Fitting a three-helix minibinder to a helical, basic protein surface

Target, an H repeat-associated protein N-terminal domain-containing protein from Planctomycetia (the sequence may be one domain of it): MNSPAAIVCKSFVNVTDPRAERGHNHDLLEVIFITLTATICGANSWTDVERFANGKIKWFRRYIKLENGVPSHDTLGRIFSRLDTGEFLAAMHHWVDQFARSLRGKGIAIDGKVLRGSFDRAAAQSPLHTMAAFATETRLVIRQLSGIPDEKLTEDVLSLSQAARELHGRPHPSTIWRWAKRGVNGVKLETIRIGSGRIYTSKQSVARFLEATQESAKS

Starting binder, a minibinder of 86 residues: SDEEEEKELKKANKELEKEGAKLLKKLLKKVKKGKKKLTKKEKKEIKEFEKKRDEVYDKFGKDDNTTVFYLYLAIQYVANRYFGYN

Modelled complex:
């Protein structure tokens, strides 16, 4: 039986509970289930997670007991701040593969490799940043196959030369390459690898890069 | 019987999966077209999917259809992140 709760249990079983072994009011796997679900559904803070879970507590109790109700945002934050980041990241990778597999059976493609790269970048900060990176990056990799050729479901893919031509001032393509490889003020242009070694970007990626570097220059 | 109830549950879940997949694909098409808002009809379709999911649980007392759960999450994600649904 592969219920949503069982899949979370299976994926996160190796995450060490940082709390003492006595008197837990809230099971760690239930806490993870709530937080993962709320974050996917748009929560961006521990207060948002608490609000979401309280508003949908009847729905959550279909899958998990929640004997003591929903943990407070302070409790959620304390638990997650003490999780081992490596253990949590490995569990997230496993869970994302299960999530992607389920949707692929319905004709919705998710590029798990791109998702995992976003998790790796966020994991240096915290499990909540890792979950937020999942929510942010899934909009870039969710694909729909219903009656439309797959190539039309991607972002507006550009070669580096095409990206240079799309920009005001038409920088040399080597400038776009430097944005991808070295970045500007700690911000790198997002790219994808297509085929055996060619690197592409997208109109959307360039727009995000320019916005982020402009904000960094103002600080 | 348990066999007849399980057969009805499987049929109900299969219908939910079909409806959820159709709704998600519709929302993704809107995203690709650059639309910024959901119509009243589309908001109603999202609420109706949630209601039908709840009705299946209420009727059969079973809650372990992982595909329906993930379709719900994907629909909520797309609706909130691209259209400000909630």
């Amino acid at each position: 039986m592969n219920s949503p709760a069982a899949i979370v249990c299976k994926s996160f079983v190796n995450v060490t509970d940082p709390r003492a072994e006595r008197g837990h009011n809230h099971d760690l796997l239930e806490v993870i289930f709530i937080t993962l679900t709320a974050t996917i559904c748009g929560a961006n803070s521990w207060t948002d997670v608490e609000r979401f879970a309280n508003g949908k507590i009847k729905w959550f109790r279909r899958y998990i007991k929640l004997e003591n109700g929903v943990p407070s945002h302070d409790t959620l934050g304390r638990i997650f701040s003490r999780l081992d980041t490596g253990e949590f990241l490995a569990a997230m990778h496993h869970w994302v593969d299960q999530f992607a597999r389920s949707l692929r059976g319905k004709g919705i493609a998710i590029d798990g490799k791109v998702l995992r790269g976003s998790f790796d970048r966020a994991a240096a900060q915290s499990p909540l940043h890792t979950m937020a990176a999942f929510a942010t990056e899934t909009r870039l990799v969710i694909r729909q196959l219903s009656g439309i050729p797959d190539e039309k479901l991607t972002e507006d893919v550009l070669s580096l030369s095409q990206a240079a031509r799309e920009l005001h001032g038409r920088p040399h393509p080597s400038t776009i390459w430097r944005w991808a490889k070295r970045g500007v003020n700690g911000v790198k242009l997002e790219t994808i690898r297509i085929g055996s070694g060619r690197i592409y970007t997208s109109k959307q990626s360039v727009a995000r890069f320019l916005e982020a570097t402009q904000e960094s220059a103002k600080s | 019987s348990d066999e007849e109830e399980e057969k009805e549950l499987k049929k109900a879940n299969k219908e939910l999966e079909k409806e959820g997949a159709k709704l998600l694909k519709k929302l993704l098409k809107k995203v690709k077209k650059g639309k910024k808002k959901l119509t009243k009809k589309e908001k109603k379709e999202i609420k109706e999917f949630e209601k039908k999911r709840d009705e299946v649980y209420d009727k059969f007392g079973k809650d372990d259809n992982t595909t329906v759960f993930y379709l719900y999450l994907a629909i909520q994600y797309v609706a909130n992140r691209y259209f400000g649904y909630n």

The target site is built mostly from helices. One part gathers Phe33, Trp59 and Tyr63, with Pro4 close by; another gathers Trp95, Phe99, Ser102 and Leu103; Thr37, Ile40 and Cys41 add a third. Basic residues, among them Lys56, Arg62 and Lys106, are spread around these greasy patches. The binder has three helices, and the third supplies most of the contacts. Its Phe69 sits among target Pro4, Phe33, Trp59 and Tyr63, its Tyr70 lies against target Trp95, Phe99 and Ser102, and its Leu73 meets target Thr37 and Ile40. On helix 2, binder Glu50 forms a salt bridge with target Lys56.

Every structure and every effect on binding described here comes from a prediction model, so each is a reasonable estimate and not a measurement. Each round makes its replacements together in the parent sequence, the best design so far.

Round 1 replaces aspartate 54 with asparagine, aspartate 63 with alanine and tyrosine 72 with leucine. Computed binding goes down by a wide margin, and the parent sequence stays as it is. In the parent, Asp54 on helix 2 forms a salt bridge with target Arg62, Asp63 in the loop before helix 3 touches target Tyr63, and Tyr72 on helix 3 covers target Trp59. The variant gets no placement the model trusts, so its contacts cannot be read. One likely factor is that asparagine brings no charge to Arg62, though the three changes cannot be told apart.

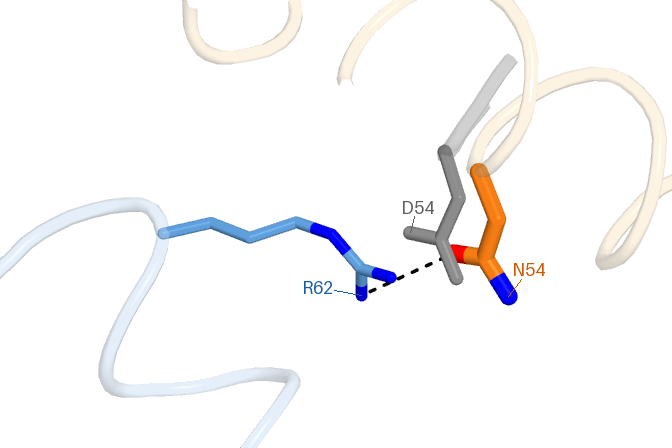
Aspartate 54 to asparagine, with the old binder side chain in gray, the new one in orange and target Arg62 in blue. Only one of the repeated predictions is pictured each time, with dashes for its possible hydrogen bonds; the description keeps to bonds found in a majority of the models.

Round 2 changes aspartate 63 to isoleucine and alanine 74 to glycine. The result is a large predicted gain, and both replacements are carried into the parent sequence. Asp63 touched only target Tyr63, whereas Ile63 reaches Ser3, Arg62 and Tyr63. Position 74, on helix 3, has only marginal contact either way. The whole binder also shifts: Leu24 moves from target Ile108 to Ser146, Leu28 gains Arg143 and Thr66 gains Ser102, while Tyr70 leaves Ser102 and Leu71 leaves Leu103. The larger, greasy isoleucine probably covers the loop's surroundings better, but glycine 74 may share in the gain.

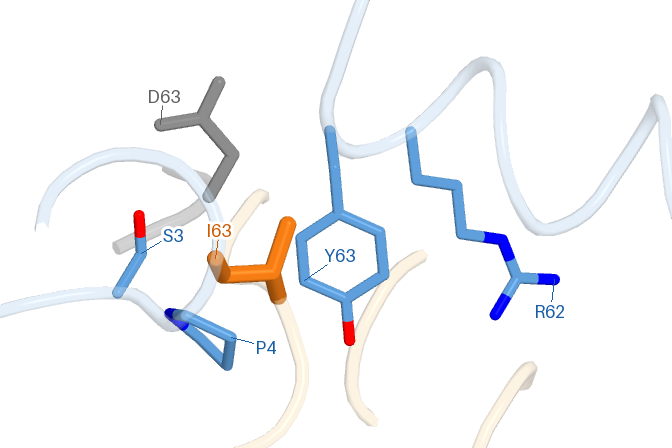
Aspartate 63 to isoleucine, beside target Ser3, Pro4, Arg62 and Tyr63.

Round 3 turns to helix 3, with leucine 71 to phenylalanine and leucine 73 to tryptophan. Computed binding drops sharply, so neither is kept. In the parent, Leu71 rests on target Leu145, and Leu73 nestles among target Thr37, Ile40, Cys41 and Trp59. The model offers no reliable pose for the pair. Both new side chains are much bulkier than leucine, and they may simply not fit where the old ones did.

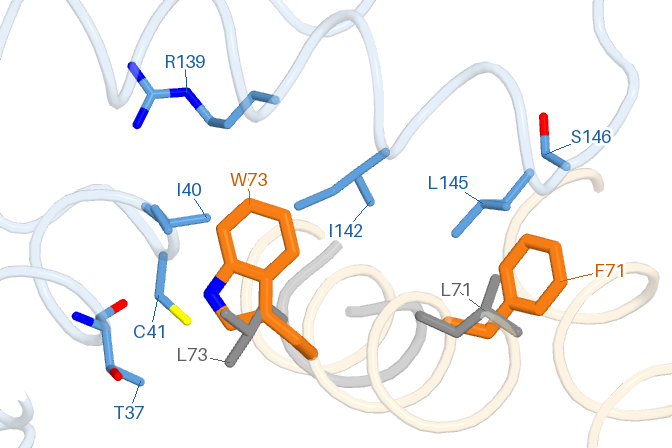
Leucine 73 to tryptophan and leucine 71 to phenylalanine, laid onto the parent's pose, near target Thr37, Ile40, Cys41, Ile142 and Leu145.

Round 4 combines arginine 53 to leucine, aspartate 64 to leucine and tyrosine 70 to methionine. It brings a large predicted loss, and the parent sequence stands. Arg53, on helix 2, lay against target Trp59 but close to the like-charged Arg62; Leu53 holds no lasting contact. Asp64, in the loop, gives up a hydrogen bond to target Tyr63, and Leu64 rests on Pro4 and Tyr63 instead. Met70 keeps all of Tyr70's neighbors: Trp95, Phe99 and Ile142. The binder shifts, and although Asp58 gains a salt bridge with target Arg62, Phe69 loses Tyr63 and Tyr72 loses its hydrogen bond to Lys56. Lost polar contacts may weigh here, but no single change can be blamed.

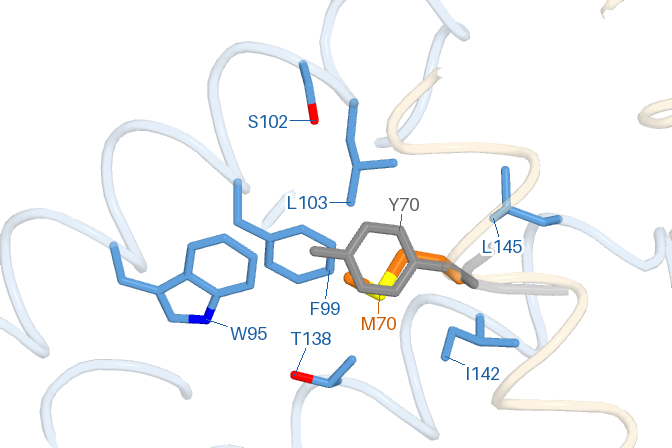
Tyrosine 70 to methionine, with target Trp95, Phe99, Ser102, Leu103 and Ile142 among the residues drawn.

Round 5 makes tyrosine 57 leucine and tyrosine 82 phenylalanine. Computed binding goes down, less steeply than in the round before, and the parent sequence is kept. Tyr57, on helix 2, lies against target Arg62, and so does Leu57. Tyr82, near the end of helix 3, has no steady contact before or after. Asp58 even gains a salt bridge with Arg62, so the contacts leave the loss unexplained.

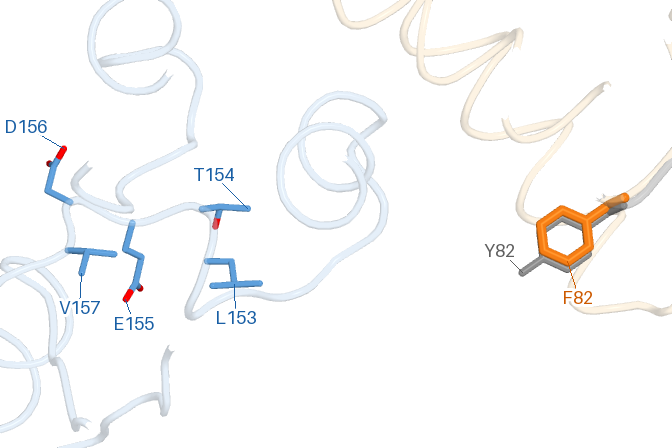
Tyrosine 82 to phenylalanine, with target Leu153, Thr154, Glu155, Asp156 and Val157 drawn.

Round 6 pairs arginine 53 to methionine with isoleucine 63 to valine. The outcome is a large predicted loss, and nothing is carried forward. Arg53 contributes its contact with target Trp59, and Ile63 its contacts with Ser3, Arg62 and Tyr63. The variant has no dependable pose to compare. Valine is a little smaller than isoleucine and may fill the space less well, yet the methionine could matter as much.

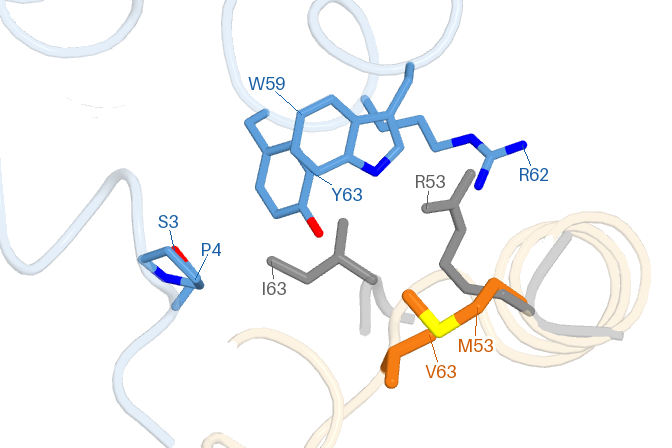
Isoleucine 63 to valine and arginine 53 to methionine, laid onto the parent's pose, with target Ser3, Pro4, Trp59, Arg62 and Tyr63.

Round 7 introduces glutamate 5 to leucine and glutamine 76 to phenylalanine. Computed binding falls far, and the parent sequence remains. Glu5, on helix 1, has no steady target contact, while Gln76, on helix 3, makes a hydrogen bond to target Lys56. The model cannot place this variant with confidence. Phenylalanine's side chain cannot form that hydrogen bond, which is a plausible part of the loss.

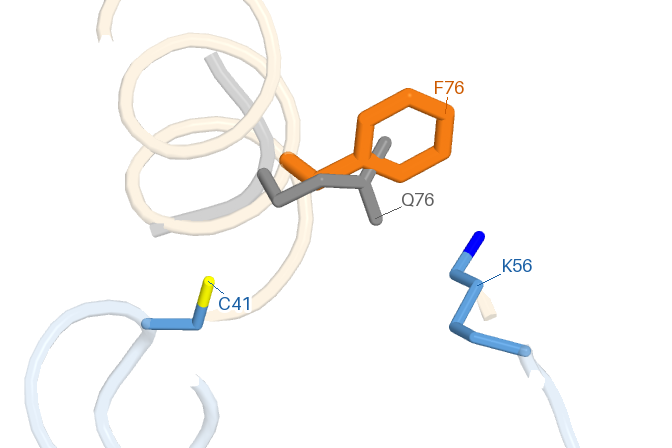
Glutamine 76 to phenylalanine, laid onto the parent's pose, with target Cys41 and Lys56.

Round 8 takes leucine 24 to isoleucine, aspartate 64 to asparagine and tyrosine 72 to tryptophan. A large predicted loss follows, and all three are dropped. Leu24, on helix 1, touches target Ser146; Asp64 makes a hydrogen bond to target Tyr63; Tyr72 both covers target Trp59 and makes a hydrogen bond to Lys56. No trustworthy pose emerges. Tryptophan is aromatic like tyrosine but larger and without the hydroxyl, so it may be a poor stand-in between Trp59 and Lys56.

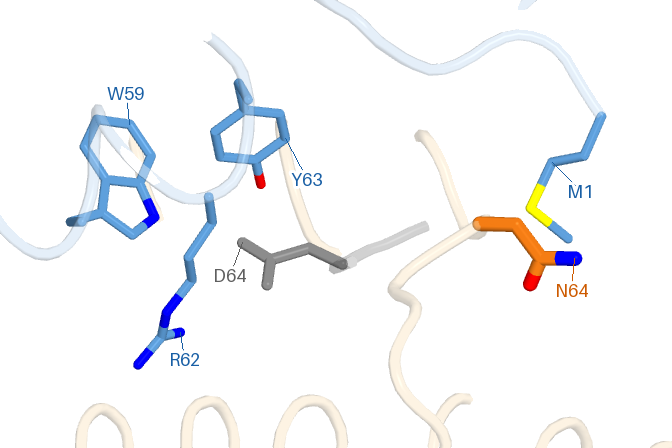
Aspartate 64 to asparagine, laid onto the parent's pose, with target Met1, Trp59, Arg62 and Tyr63.

Round 9 tries arginine 53 to isoleucine, aspartate 64 to asparagine and leucine 71 to alanine. Computed binding goes down heavily, leaving the parent sequence unchanged. The parent's contacts at stake are Arg53 with target Trp59, Asp64 with Tyr63, and Leu71 with Leu145. The variant's own contacts are unknown for want of a credible pose. Alanine is much smaller than leucine and probably leaves Leu145 less covered, though it is only one of three changes.

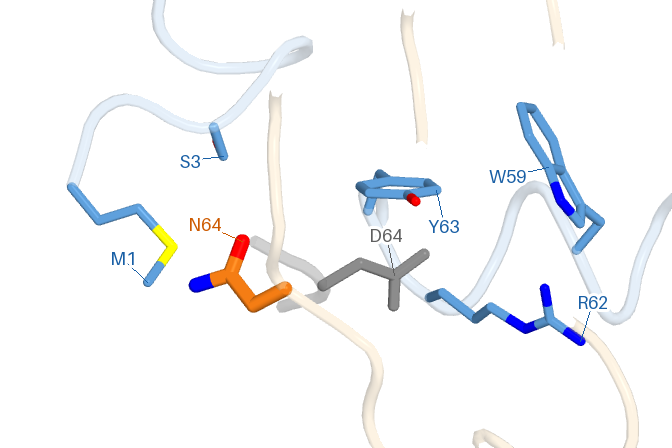
Aspartate 64 to asparagine, with target Met1, Ser3, Trp59, Arg62 and Tyr63.

Round 10 brings lysine 25 to methionine, aspartate 64 to leucine and threonine 66 to alanine. The prediction is again a large loss, and the parent sequence holds. Lys25, on helix 1, lies along target Ser146 and Ile148. Thr66, at the start of helix 3, uses its side chain to make a hydrogen bond to the backbone of target Asn2 and also touches Ser102. The model does not settle on a pose. Alanine cannot make Thr66's side-chain hydrogen bond, and this may contribute alongside the other two changes.

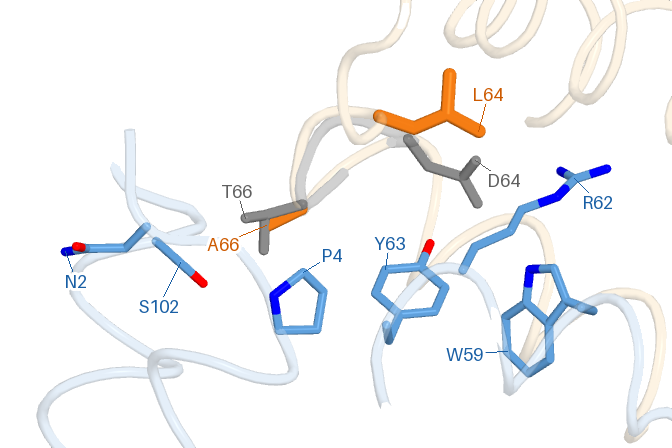
Threonine 66 to alanine and aspartate 64 to leucine, laid onto the parent's pose, with target Asn2, Pro4, Tyr63 and Ser102 among the residues drawn.

Round 11 consists of lysine 29 to phenylalanine, leucine 71 to isoleucine and tyrosine 77 to phenylalanine. Computed binding declines strongly, and none of the three is adopted. Lys29, on helix 1, only grazes target Ile148. Leu71 rests on target Leu145, and Tyr77, on helix 3, sits against Cys41, Gly42 and Arg139. With no reliable pose for the variant, the contacts do not show which change does the harm.

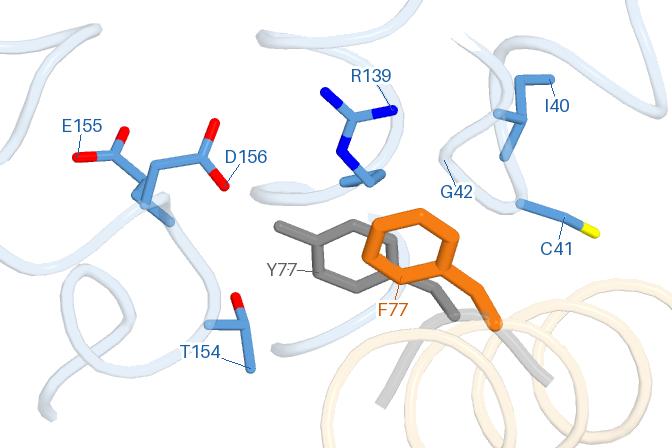
Tyrosine 77 to phenylalanine, laid onto the parent's pose, with target Ile40, Cys41, Gly42 and Arg139 among the residues drawn.

Round 12 joins tyrosine 57 to leucine with arginine 81 to phenylalanine and tyrosine 82 to tryptophan. There is a large predicted loss, and the parent sequence goes on as before. Only Tyr57 has a steady target contact, with Arg62; Arg81 and Tyr82, near the end of helix 3, have none. The variant's pose is not dependable. Since two of the three positions lie off the interface, the parent's contacts give little explanation.

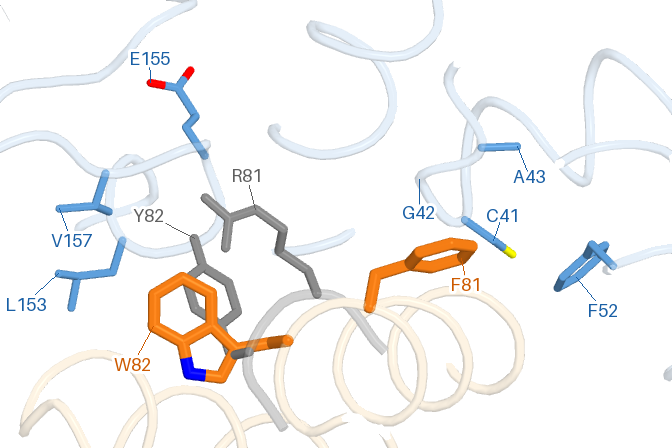
Arginine 81 to phenylalanine and tyrosine 82 to tryptophan, laid onto the parent's pose, with target Cys41, Gly42, Phe52 and Leu153 among the residues drawn.

Round 13 applies lysine 25 to arginine, tyrosine 70 to glutamate and tyrosine 82 to phenylalanine. Computed binding goes far down, and the replacements are set aside. Glu70 gains a salt bridge with target Lys106 and a hydrogen bond to Ser102, but of Tyr70's neighbors it keeps Phe99 and loses Trp95 and Ile142. Arg25 moves from target Ser146 and Ile148 to Ile108, and the binder adopts a different pose. A charged side chain is probably a poor exchange for an aromatic one on this largely greasy patch.

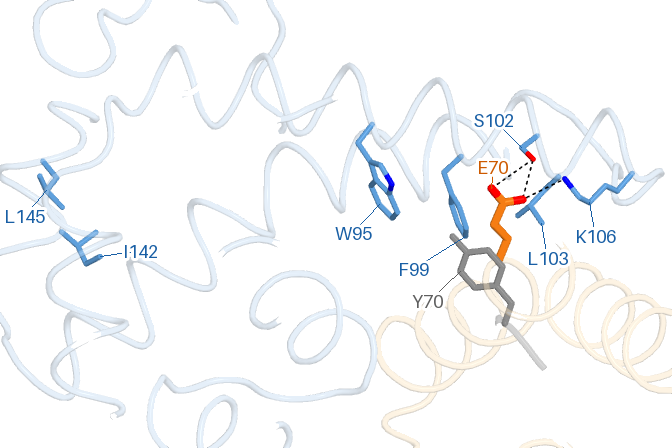
Tyrosine 70 to glutamate, with target Trp95, Phe99, Ser102, Lys106 and Ile142 among the residues drawn.

Round 14 sets leucine 9 to tyrosine, arginine 53 to aspartate and threonine 67 to isoleucine. This time there is a clear predicted gain, and all three join the parent sequence. Position 9, on helix 1, has no steady target contact before or after. Arg53 sat near the like-charged Arg62 of the target; Asp53 forms a salt bridge with it. Ile67, on helix 3, keeps Thr67's contacts with target Lys106 and Leu145. Trading repulsion for attraction at Arg62 is the likeliest source of the gain, though the round does not isolate it.

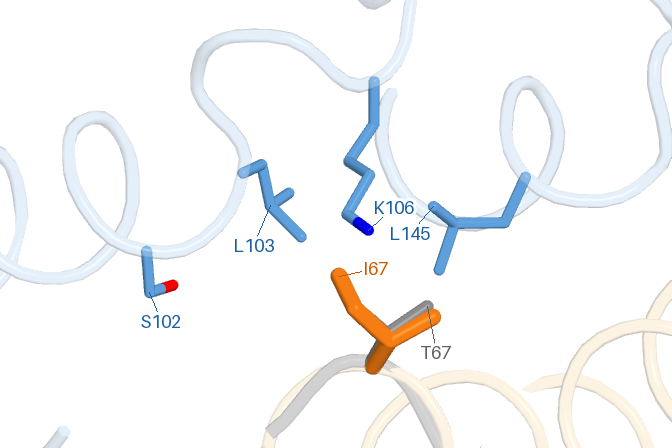
Threonine 67 to isoleucine, with target Ser102, Leu103, Lys106 and Leu145.

Round 15 substitutes histidine for aspartate 53 and glutamine for aspartate 64. Computed binding drops by a large amount, and the new parent sequence is retained. His53 lies against target Trp59 and no longer pairs with Arg62. Residue 64 makes only fleeting contact, first with Asn2 and Ser3, then with Tyr63. Ile63 also loses Arg62. Losing the negative charge at position 53 is a reasonable explanation, with glutamine 64 a possible partner.

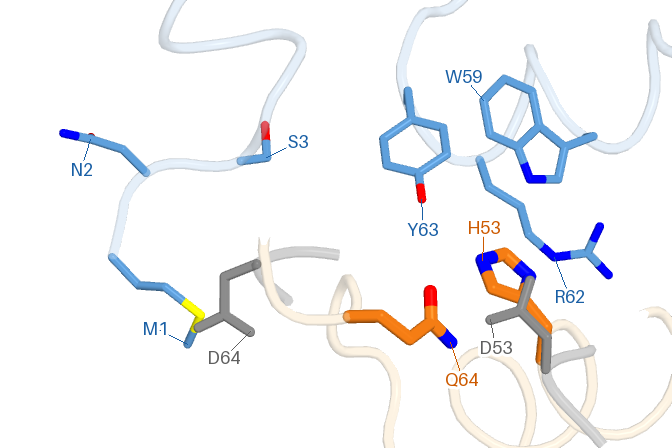
Aspartate 53 to histidine and aspartate 64 to glutamine, with target Asn2, Ser3, Trp59, Arg62 and Tyr63 among the residues drawn.

Round 16 swaps isoleucine 67 for leucine and tyrosine 70 for isoleucine. The outcome is a moderate predicted loss, and the parent sequence is not altered. Leu67 touches more of the target than Ile67 did, adding Leu103 and Ile108 to Lys106 and Leu145. Ile70 keeps Phe99 and Ile142 but gives up Trp95, while Thr66 gains Phe99 and a hydrogen bond to Ser102. The missing aromatic ring at position 70 may outweigh these additions.

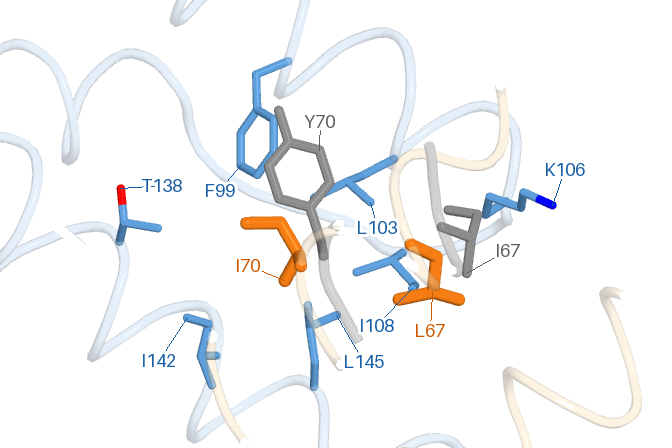
Tyrosine 70 to isoleucine and isoleucine 67 to leucine, with target Phe99, Leu103, Lys106, Ile142 and Leu145 among the residues drawn.

Round 17 puts serine at aspartate 53 and histidine at glutamine 76. Computed binding goes down, though not drastically, and neither replacement is kept. Ser53 makes a hydrogen bond to target Arg62 in place of the salt bridge. His76 keeps the hydrogen bond to target Lys56 and lies against it as well, but Tyr72 loses its own hydrogen bond to Lys56. A neutral serine probably holds Arg62 less strongly than a charged aspartate.

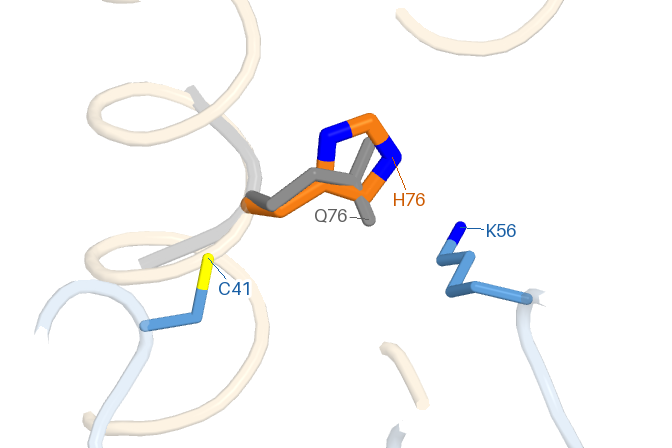
Glutamine 76 to histidine, with target Cys41 and Lys56.

The best design overall is therefore the parent sequence formed in round 14. It differs from the start by tyrosine 9, aspartate 53, isoleucine 63, isoleucine 67 and glycine 74, and it shows a large predicted gain over the start, with a confidently predicted interface.

Final design: SDEEEEKEYKKANKELEKEGAKLLKKLLKKVKKGKKKLTKKEKKEIKEFEKKDDEVYDKFGKIDNTIVFYLYLGIQYVANRYFGYN

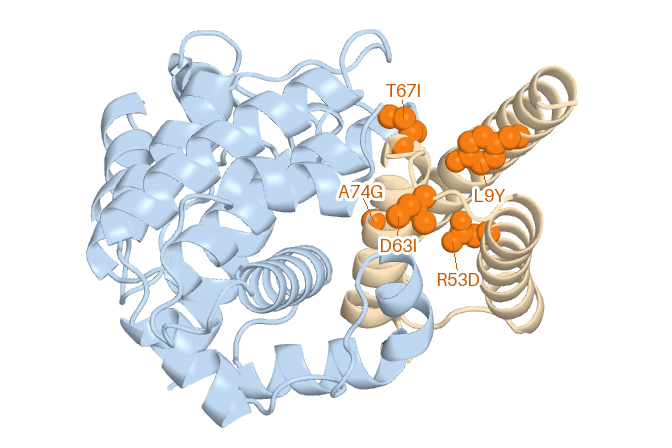
The whole final complex, with the target in pale blue, the binder in pale orange and the side chains that differ from the start as orange spheres.

What does this target want from a binder? The predictions favor a third helix that presents greasy and aromatic side chains: Phe69 among Pro4, Phe33, Trp59 and Tyr63 of the target, Tyr70 against Trp95, Phe99 and Ile142, Tyr72 against Trp59, and Leu73 among Thr37, Ile40, Cys41 and Trp59. Position 70 looks best as tyrosine, since methionine, glutamate and isoleucine all came with losses, always in company with other changes. Leucine is likewise the safer choice at 71, where phenylalanine, alanine and isoleucine each belonged to a losing combination.

Around this core, the predictions favor negative charge facing the target's basic residues. Glu50 pairs with Lys56, while Asp53 and Asp54 both pair with Arg62. At position 53, aspartate belongs to the one combination that gained; leucine, methionine, isoleucine, histidine and serine all appeared in ones that lost. In the loop, isoleucine 63 is favored over the original aspartate, with alanine and valine less promising. Gln76 is best left able to make its hydrogen bond to Lys56.

The things to avoid are a positive charge beside Arg62, a charged side chain in the patch around Trp95 and Phe99, and oversized rings at positions 71 and 73. Because the replacements came in groups, these remain leanings of the model, most useful as starting points for single changes tested one at a time.